# Shaping a minibinder against a Vibrio DUF2799 protein

The target is a DUF2799 domain-containing protein from Vibrio, and the sequence used here may represent one domain of it. The binding site is a largely helical surface with a short adjoining loop.

Target sequence: MKHLLLSLTFFVLAGCASQNDLPKTNDASVWETYGKDQAAQGHIELTKEQLIEQKSDINNEAVQAYHQGYMVGQNQYCSQNPSALGRSGEYYRGICDDIDPYFRKRYLDSSSDHARGM

The starting design is a 90-residue minibinder: SEAELELEMGKKIKEFLEKAKGIKSEKKRKEMFQKFWREHNQKIVALHGSPRFVKAFYYMMLFVKDPSMLEEFEKQVEKFLKEVKEDLAQ

Here is the predicted structure of the unmutated complex.
């Protein structure tokens, strides 16, 4: 019973990491996980300036940890099959445009609107 | 092994560094990086469990965006390769 309740809680919370969910600490491991998770969800990388605007006391170690974690999640996200992503109906925000420019083309060819006629 | 894959990829990153270090155009460095990634992305992902590889690759991506990162990128590649070679010598 406790594990079922915990699973539902994690599912709901994981879906809400968007605007004001930045870590409140300068713990580098927390920021690395946050960056990785944001990229895995297909979110665009925040710049250092954007991070400072939302957490004015963020330190350089946390910023670097965020960007390293983001890179890990980004590489994993961009190594998936873009056609499978398009068929899933997930919205593509452009996270791969700078590292694999063909990802968007393959995604769009398979997106739900194009795949519906098949 | 992981160390053998690290050595292979470290040599590819070093080769990228030597070819790209004199290139002033961000567009050209980005195009070179995009080719590198398309050729090696599965191996890059396979090495995500290596903190030293992740760090070396991160500085590669920093250099692609900002040529002033060249010295730090060089330092991180040499540190990475030294550590991997020491592990393989055991």
């Amino acid at each position: 019973m406790k594990h079922l309740l915990l699973s539902l809680t994690f599912f709901v919370l994981a879906g809400c990491a968007s605007q004001n969910d930045l870590p409140k600490t300068n713990d580098a491991s927390v920021w690395e996980t946050y960056g990785k998770d944001q990229a895995a969800q297909g979110h665009i990388e925040l710049t250092k300036e954007q991070l400072i605007e939302q957490k004015s006391d963020i330190n350089n170690e946390a910023v670097q940890a965020y960007h390293q974690g983001y890179m890990v999640g980004q590489n994993q996200y961009c190594s998936q099959n873009p056609s499978a992503l398009g068929r899933s109906g997930e919205y593509y925000r452009g996270i791969c445009d700078d590292i694999d420019p063909y990802f968007r083309k393959r995604y769009l060819d398979s997106s739900s609107d194009h795949a519906r006629g098949m | 092994s992981e160390a053998e894959l690290e050595l292979e990829m470290g040599k590819k990153i070093k080769e990228f560094l030597e070819k790209a270090k004199g290139i002033k155009s961000e567009k050209k460095r980005k195009e070179m990086f995009q080719k590198f990634w398309r050729e090696h992305n599965q191996k890059i992902v396979a090495l995500h469990g290596s903190p030293r590889f992740v760090k070396a690759f991160y500085y590669m991506m920093l250099f692609v965006k900002d040529p002033s990162m060249l010295e730090e990128f060089e330092k991180q590649v040499e540190k990475f390769l030294k550590e991997v070679k020491e592990d393989l010598a055991q």

On the target, one helical stretch of the site runs from Gln64 to Ser79 and includes Met71, Val72 and Asn75. Beside it lies a patch formed by Asp97, Asp98, Ile99, Asp100, Pro101 and Tyr102. The binder meets these surfaces with its second and third helices and the loop between them.

All structures and binding changes described here are computed predictions, with no measurement to confirm them. Each step makes one or more replacements in the template, meaning the best design so far, and is judged against it. Replacements always refer to the binder.

## The surface around target Met71 and Val72

After Phe57→Lys, the binder is predicted to bind far more loosely. In the template, this phenylalanine on the third helix rests against target Met71, whereas the lysine variant cannot be placed on the target with confidence. Methionine offers a flexible, nonpolar surface that suits an aromatic ring. A plausible explanation is that lysine brings a charge to a place where it would shed water without finding a partner.

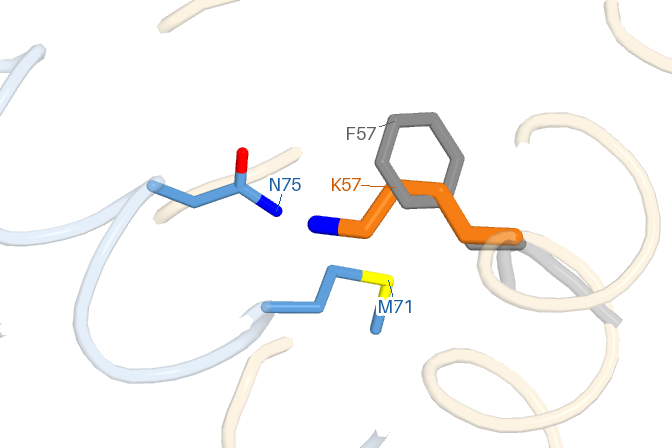
Phe57→Lys, laid onto the template's pose near target Met71 and Asn75, with the old side chain gray, the new one orange and target residues blue. Only one of the repeated predictions is pictured each time, with dashes for its possible hydrogen bonds; the description keeps to bonds found in a majority of the models.

Under Val54→Ile, predicted affinity hardly moves. Valine, also on the third helix, touches target Val72, and the slightly larger isoleucine reaches Met71 as well. Elsewhere, the hydrogen bond from binder Asn41 to target Ser79 disappears. The site seems to have room for the extra carbon, but the added contact brings no net benefit, and valine stays.

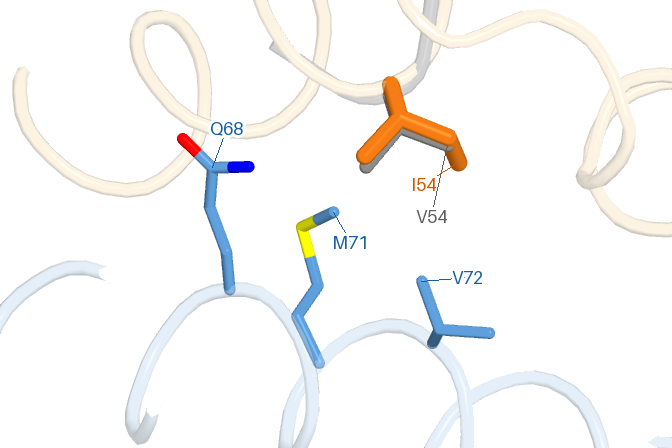
Val54→Ile beside target Gln68, Met71 and Val72.

In terms of predicted binding, His48→Arg/Phe57→Ile is a large setback. His48, in the connecting loop, lies against target Val72 and Asn75, while Phe57 covers Met71. With both replaced, no reliable bound arrangement emerges. Arginine is long and charged, and isoleucine branches close to the backbone, so either could fit poorly. This pair cannot tell us which is responsible.

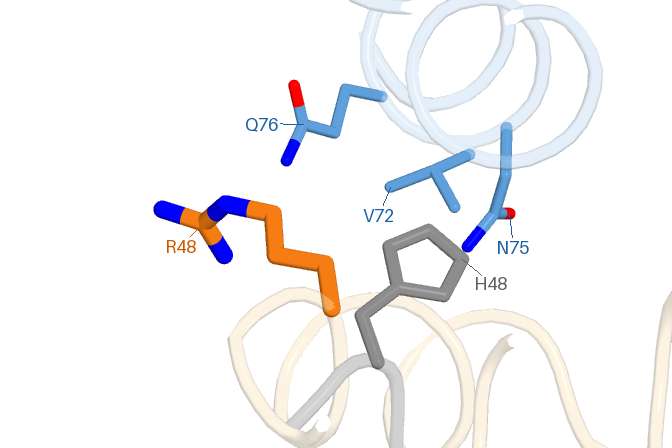
His48→Arg near target Val72, Asn75 and Gln76.

The expected effect of Phe57→Leu is that binding gets neither appreciably stronger nor weaker. Leucine takes over the contact with target Met71, although the bond between binder Asn41 and target Ser79 again drops out. Set beside the lysine result, this suggests that position 57 needs a well-fitting nonpolar side chain, which need not be aromatic. The template keeps phenylalanine.

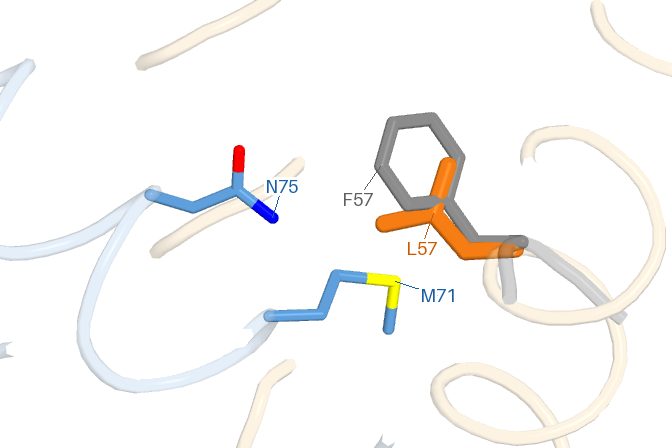
Phe57→Leu next to target Met71 and Asn75.

For Val45→Ala/Val54→Ile, the predicted binding verdict is unfavorable. Val45, on the second helix, sits against target Asn75 and Gln76, and alanine is too short to hold either contact. Ile54 touches Met71 and Val72 as it did before, and the Asn41 bond is again absent. Because Val54→Ile alone is neutral, the loss probably comes from position 45. Even polar target side chains offer surface for a nonpolar neighbor to cover.

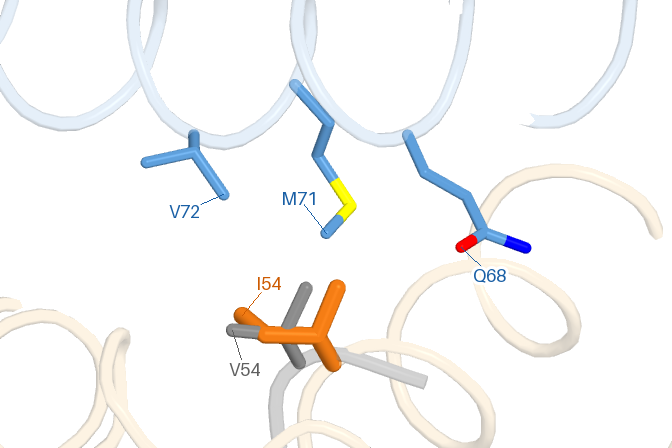
Val54→Ile, here accompanying Val45→Ala, with target Gln68, Met71 and Val72.

## The Asp98 patch and the binder's connecting loop

After Gln34→Met/Phe57→Asn, the binder is expected to bind much more loosely. Gln34, on the second helix, hydrogen-bonds to the backbone of target Asp98 and leans on Ile99 and Pro101. Methionine touches all three but cannot make that bond. Asn57 still meets target Met71, now with a small polar amide in place of a broad ring. A new salt bridge from binder Lys65 to target Glu45 does not rescue the design, which also lacks the Asn41 bond. Both replacements could contribute to the loss.

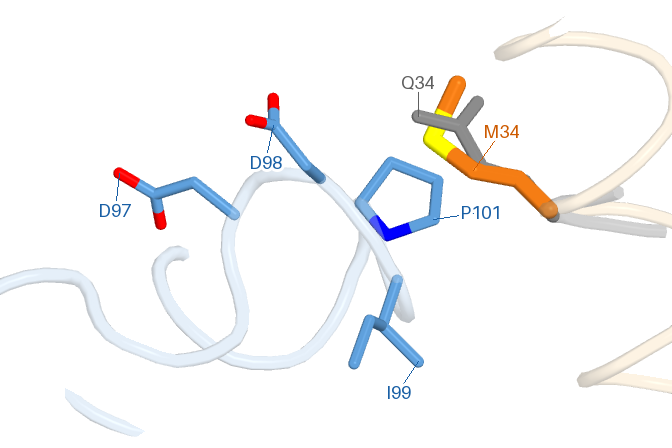
Gln34→Met among target Asp97, Asp98, Ile99 and Pro101.

Under Gly49→Thr, predicted affinity moves upward. Neither glycine nor threonine makes a lasting contact with the target from this loop position, so the contacts do not explain the gain. Threonine permits fewer backbone conformations than glycine and might steady the loop beside His48, though that is only a hypothesis. The Thr49 design becomes the template.

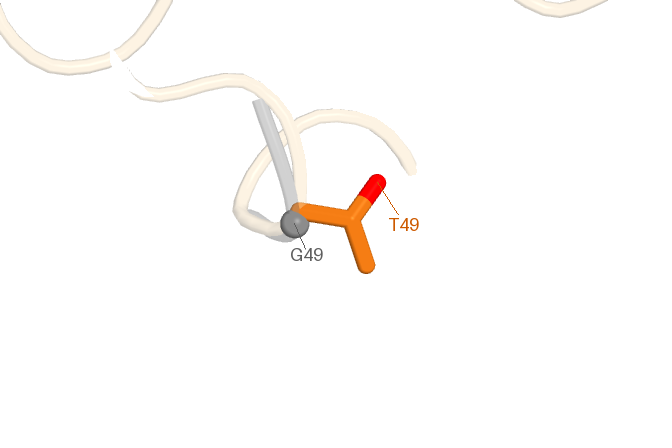
Gly49→Thr, with no target residue close enough to be drawn.

Arg38→Met/Ile44→Tyr is predicted to bind far worse than the new template. Both positions are on the second helix. Arg38 touches target Tyr102, and methionine extends this to Asp100 and Pro101, while Tyr44 presses on target Asn75, which isoleucine only grazes. Binder Gln34 gains a bond to the backbone of target Asp97, and binder Trp37 reaches Ser79.

Against these additions, binder Val45 loses its hold on target Asn75 and Gln76, and the Asn41 bond breaks. The bulky tyrosine may push Val45 away, or removing a positive charge near the acidic patch may be costly. The two effects cannot be separated, but new contacts evidently do not guarantee a better design.

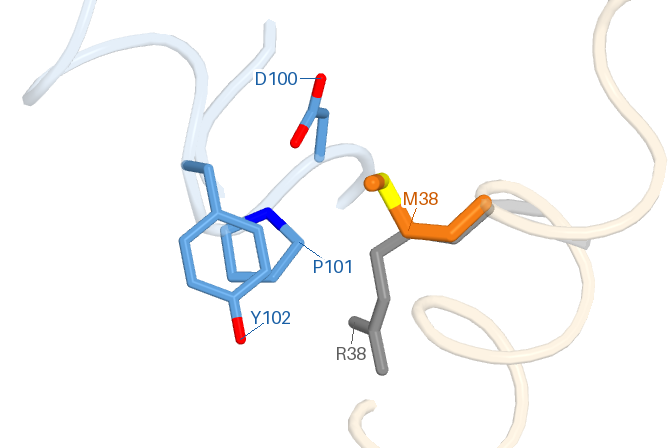
Arg38→Met facing target Asp100, Pro101 and Tyr102.

## Contacts at target Gln68 and Asp98

The predicted effect of Gln34→Met/Tyr58→Glu is that binding gets much weaker. In the template, Tyr58 on the third helix spreads across target Gln64, His67, Gln68 and Met71, while Gln34 bonds to the Asp98 backbone. The variant has no dependable pose to inspect. It gives up both a hydrogen-bonding amide and a large ring, and this step alone cannot apportion the damage.

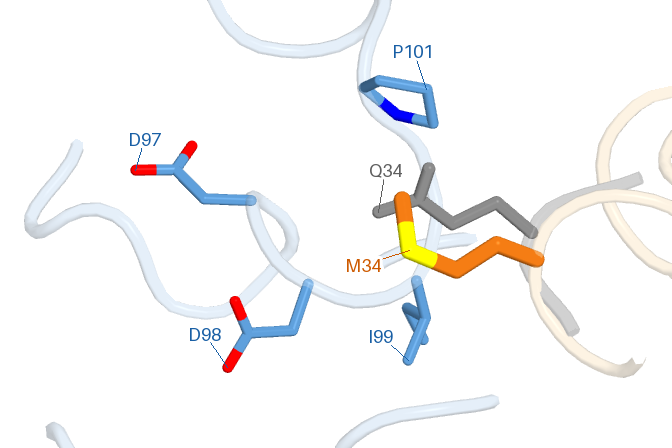
Gln34→Met, here accompanying Tyr58→Glu, with target Asp97, Asp98, Ile99 and Pro101.

For Gln42→Gly/Tyr58→Phe, the predicted verdict on binding is neutral. Gln42, on the second helix, only brushes target Ser79, so glycine has little contact to forfeit. Phe58 covers the same target residues as tyrosine, although binder His48 loses a hydrogen bond it makes to target Asn75 in this template. The tyrosine hydroxyl appears dispensable, unless the replacements offset each other. Neither is carried forward.

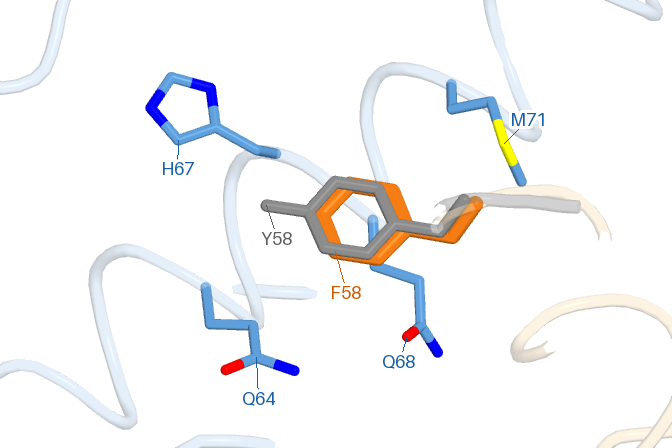
Tyr58→Phe against target Gln64, His67, Gln68 and Met71.

After Gln34→Ile, the binder is predicted to bind more loosely. Isoleucine keeps the contacts with target Ile99 and Pro101 but loses Asp98, including the backbone hydrogen bond. As a single replacement, it points directly to the value of glutamine here. The amide probably satisfies a polar backbone group that a hydrocarbon cannot, which may also have hurt the Met34 variants.

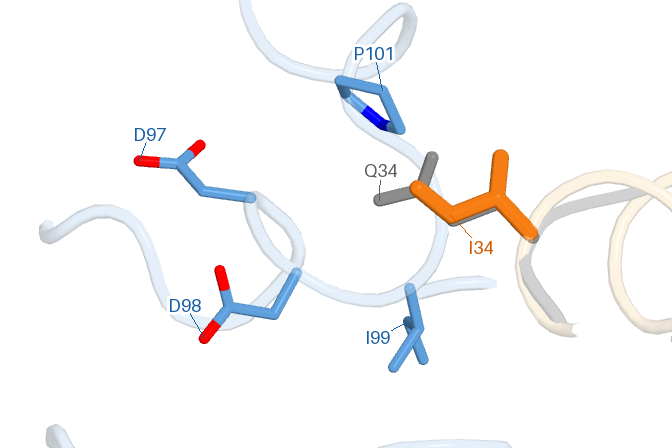
Gln34→Ile near target Asp97, Asp98, Ile99 and Pro101.

Under Tyr58→Glu alone, predicted affinity falls sharply. Glutamate forms a hydrogen bond to target Gln68 and still touches Met71, but it no longer covers Gln64 or His67. The new bond seems a poor exchange for the ring's broad surface, particularly with a charge now beside methionine. This replacement could by itself account for the large loss with Gln34→Met/Tyr58→Glu.

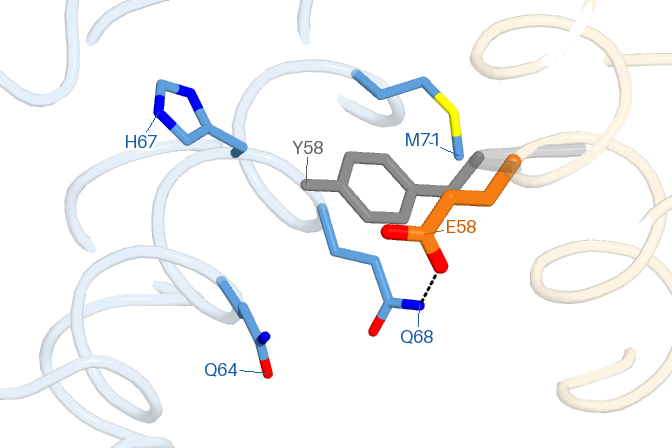
Tyr58→Glu beside target Gln64, His67, Gln68 and Met71.

## Around target Gln74, Asn75 and their neighbors

In terms of predicted binding, His48→Asn/Met61→Arg is an improvement over the template. Asn48 preserves histidine's contact with target Val72 and its hydrogen bond to Asn75, and adds a bond to the Val72 backbone. On the third helix, Met61 touches only target Met71. Arginine keeps that contact, reaches Ile99 and hydrogen-bonds to Gln74, presumably using its carbon chain for packing and its charged tip for the bond.

Nearby, binder Trp37 trades its hydrogen bond to target Asn75 for packing against Asn75 and Ser79. Binder Ile44 settles against Asn75, and the Asn41 bond is lost. Neither replacement can claim the gain alone, and both join Thr49 in the template.

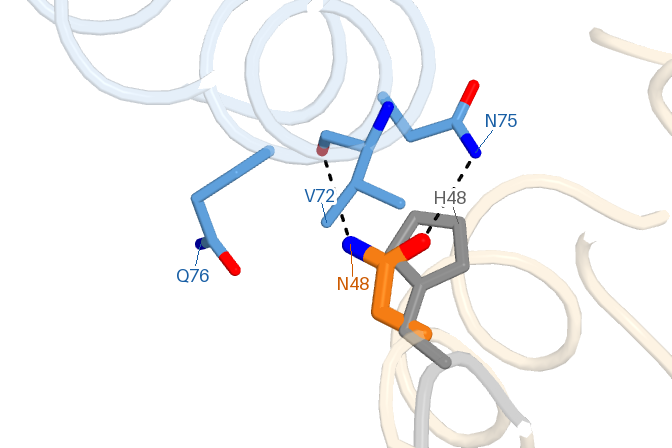
His48→Asn next to target Val72, Asn75 and Gln76.

The expected effect of Tyr58→Phe on this template is that binding stays about the same. Phenylalanine retains target His67, Gln68 and Met71 and also reaches Gln64, while binder Arg38 slips off target Tyr102. Made alone, the replacement supports the inference that the ring matters more than its hydroxyl. Tyrosine remains.

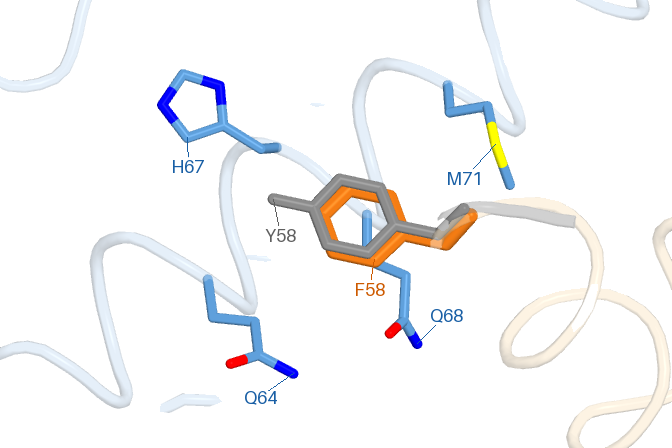
Tyr58→Phe as a single replacement, with target Gln64, His67, Gln68 and Met71.

For Lys30→Gly, the predicted binding verdict is neutral. Lys30, on the second helix, lies against target Asp98 and forms a salt bridge with it, and glycine does neither. However, binder Lys65 now pairs with Asp98. The second lysine may compensate, or this bridge may simply be worth little in competition with water. The template keeps Lys30.

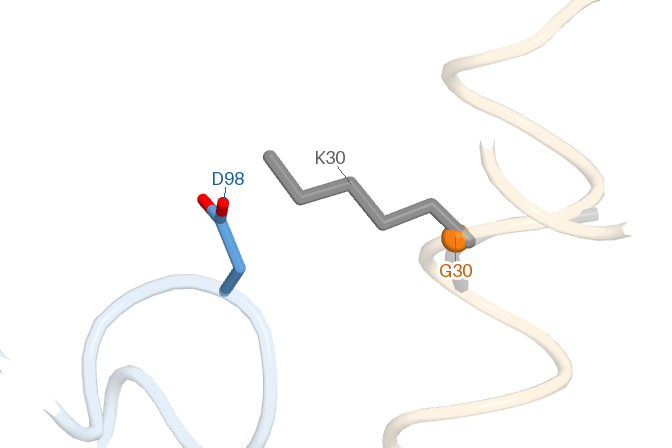
Lys30→Gly opposite target Asp98.

After Arg61→Glu, the binder is expected to bind far more loosely. Arginine links target Met71, Gln74 and Ile99, whereas the glutamate variant finds no convincing position on the target. Since earlier templates manage with methionine, a positive charge is not essential. More probably, the shorter, acidic side chain suits the nonpolar surface poorly and is repelled by the target aspartates around Ile99. Arg61 stays.

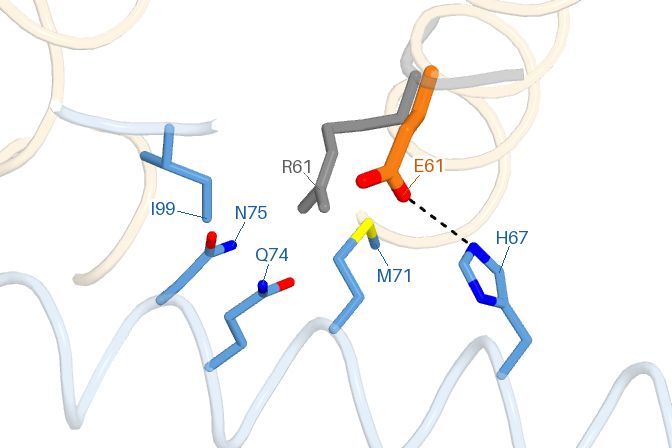
Arg61→Glu among target His67, Met71, Gln74, Asn75 and Ile99.

## What this target asks of a binder

The best design carries His48→Asn/Gly49→Thr/Met61→Arg. It is predicted to bind far better than the starting design, and its interface is modelled with confidence.

Final sequence: SEAELELEMGKKIKEFLEKAKGIKSEKKRKEMFQKFWREHNQKIVALNTSPRFVKAFYYMRLFVKDPSMLEEFEKQVEKFLKEVKEDLAQ

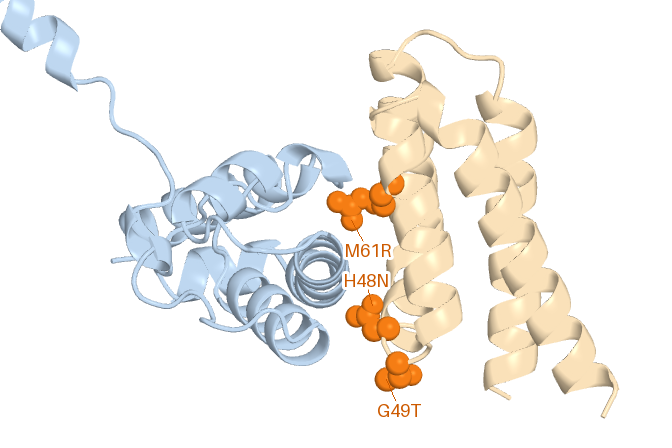
The final complex, with the target pale blue, the binder pale orange and side chains that differ from the start shown as orange spheres.

The predictions favor a well-fitted nonpolar cover over target Met71 and Val72. On the binder, this means valine or isoleucine at 54, phenylalanine or leucine at 57, and tyrosine or phenylalanine at 58. Val45 appears to supply needed bulk against target Asn75 and Gln76. Binder Phe33 and Trp37 both contact target Ile99, and binder Tyr59 bonds to target Gln64 in the final model, but their importance is untested.

Around that cover, the predictions favor polar side chains with specific partners: Gln34 for the backbone of target Asp98, and Asn48 together with Arg61 for target Val72, Asn75 and Gln74. Threonine is preferred to glycine at 49, for reasons the contacts leave open. Binder Lys30 and the bond from Asn41 to target Ser79 seem expendable.

The changes to avoid, by the same predictions, are lysine at 57, glutamate at 58 or 61, isoleucine at 34 and probably alanine at 45. Charge near target Met71 appears acceptable when, as with Arg61, a long side chain can lie along the nonpolar surface and carry its tip to a polar partner.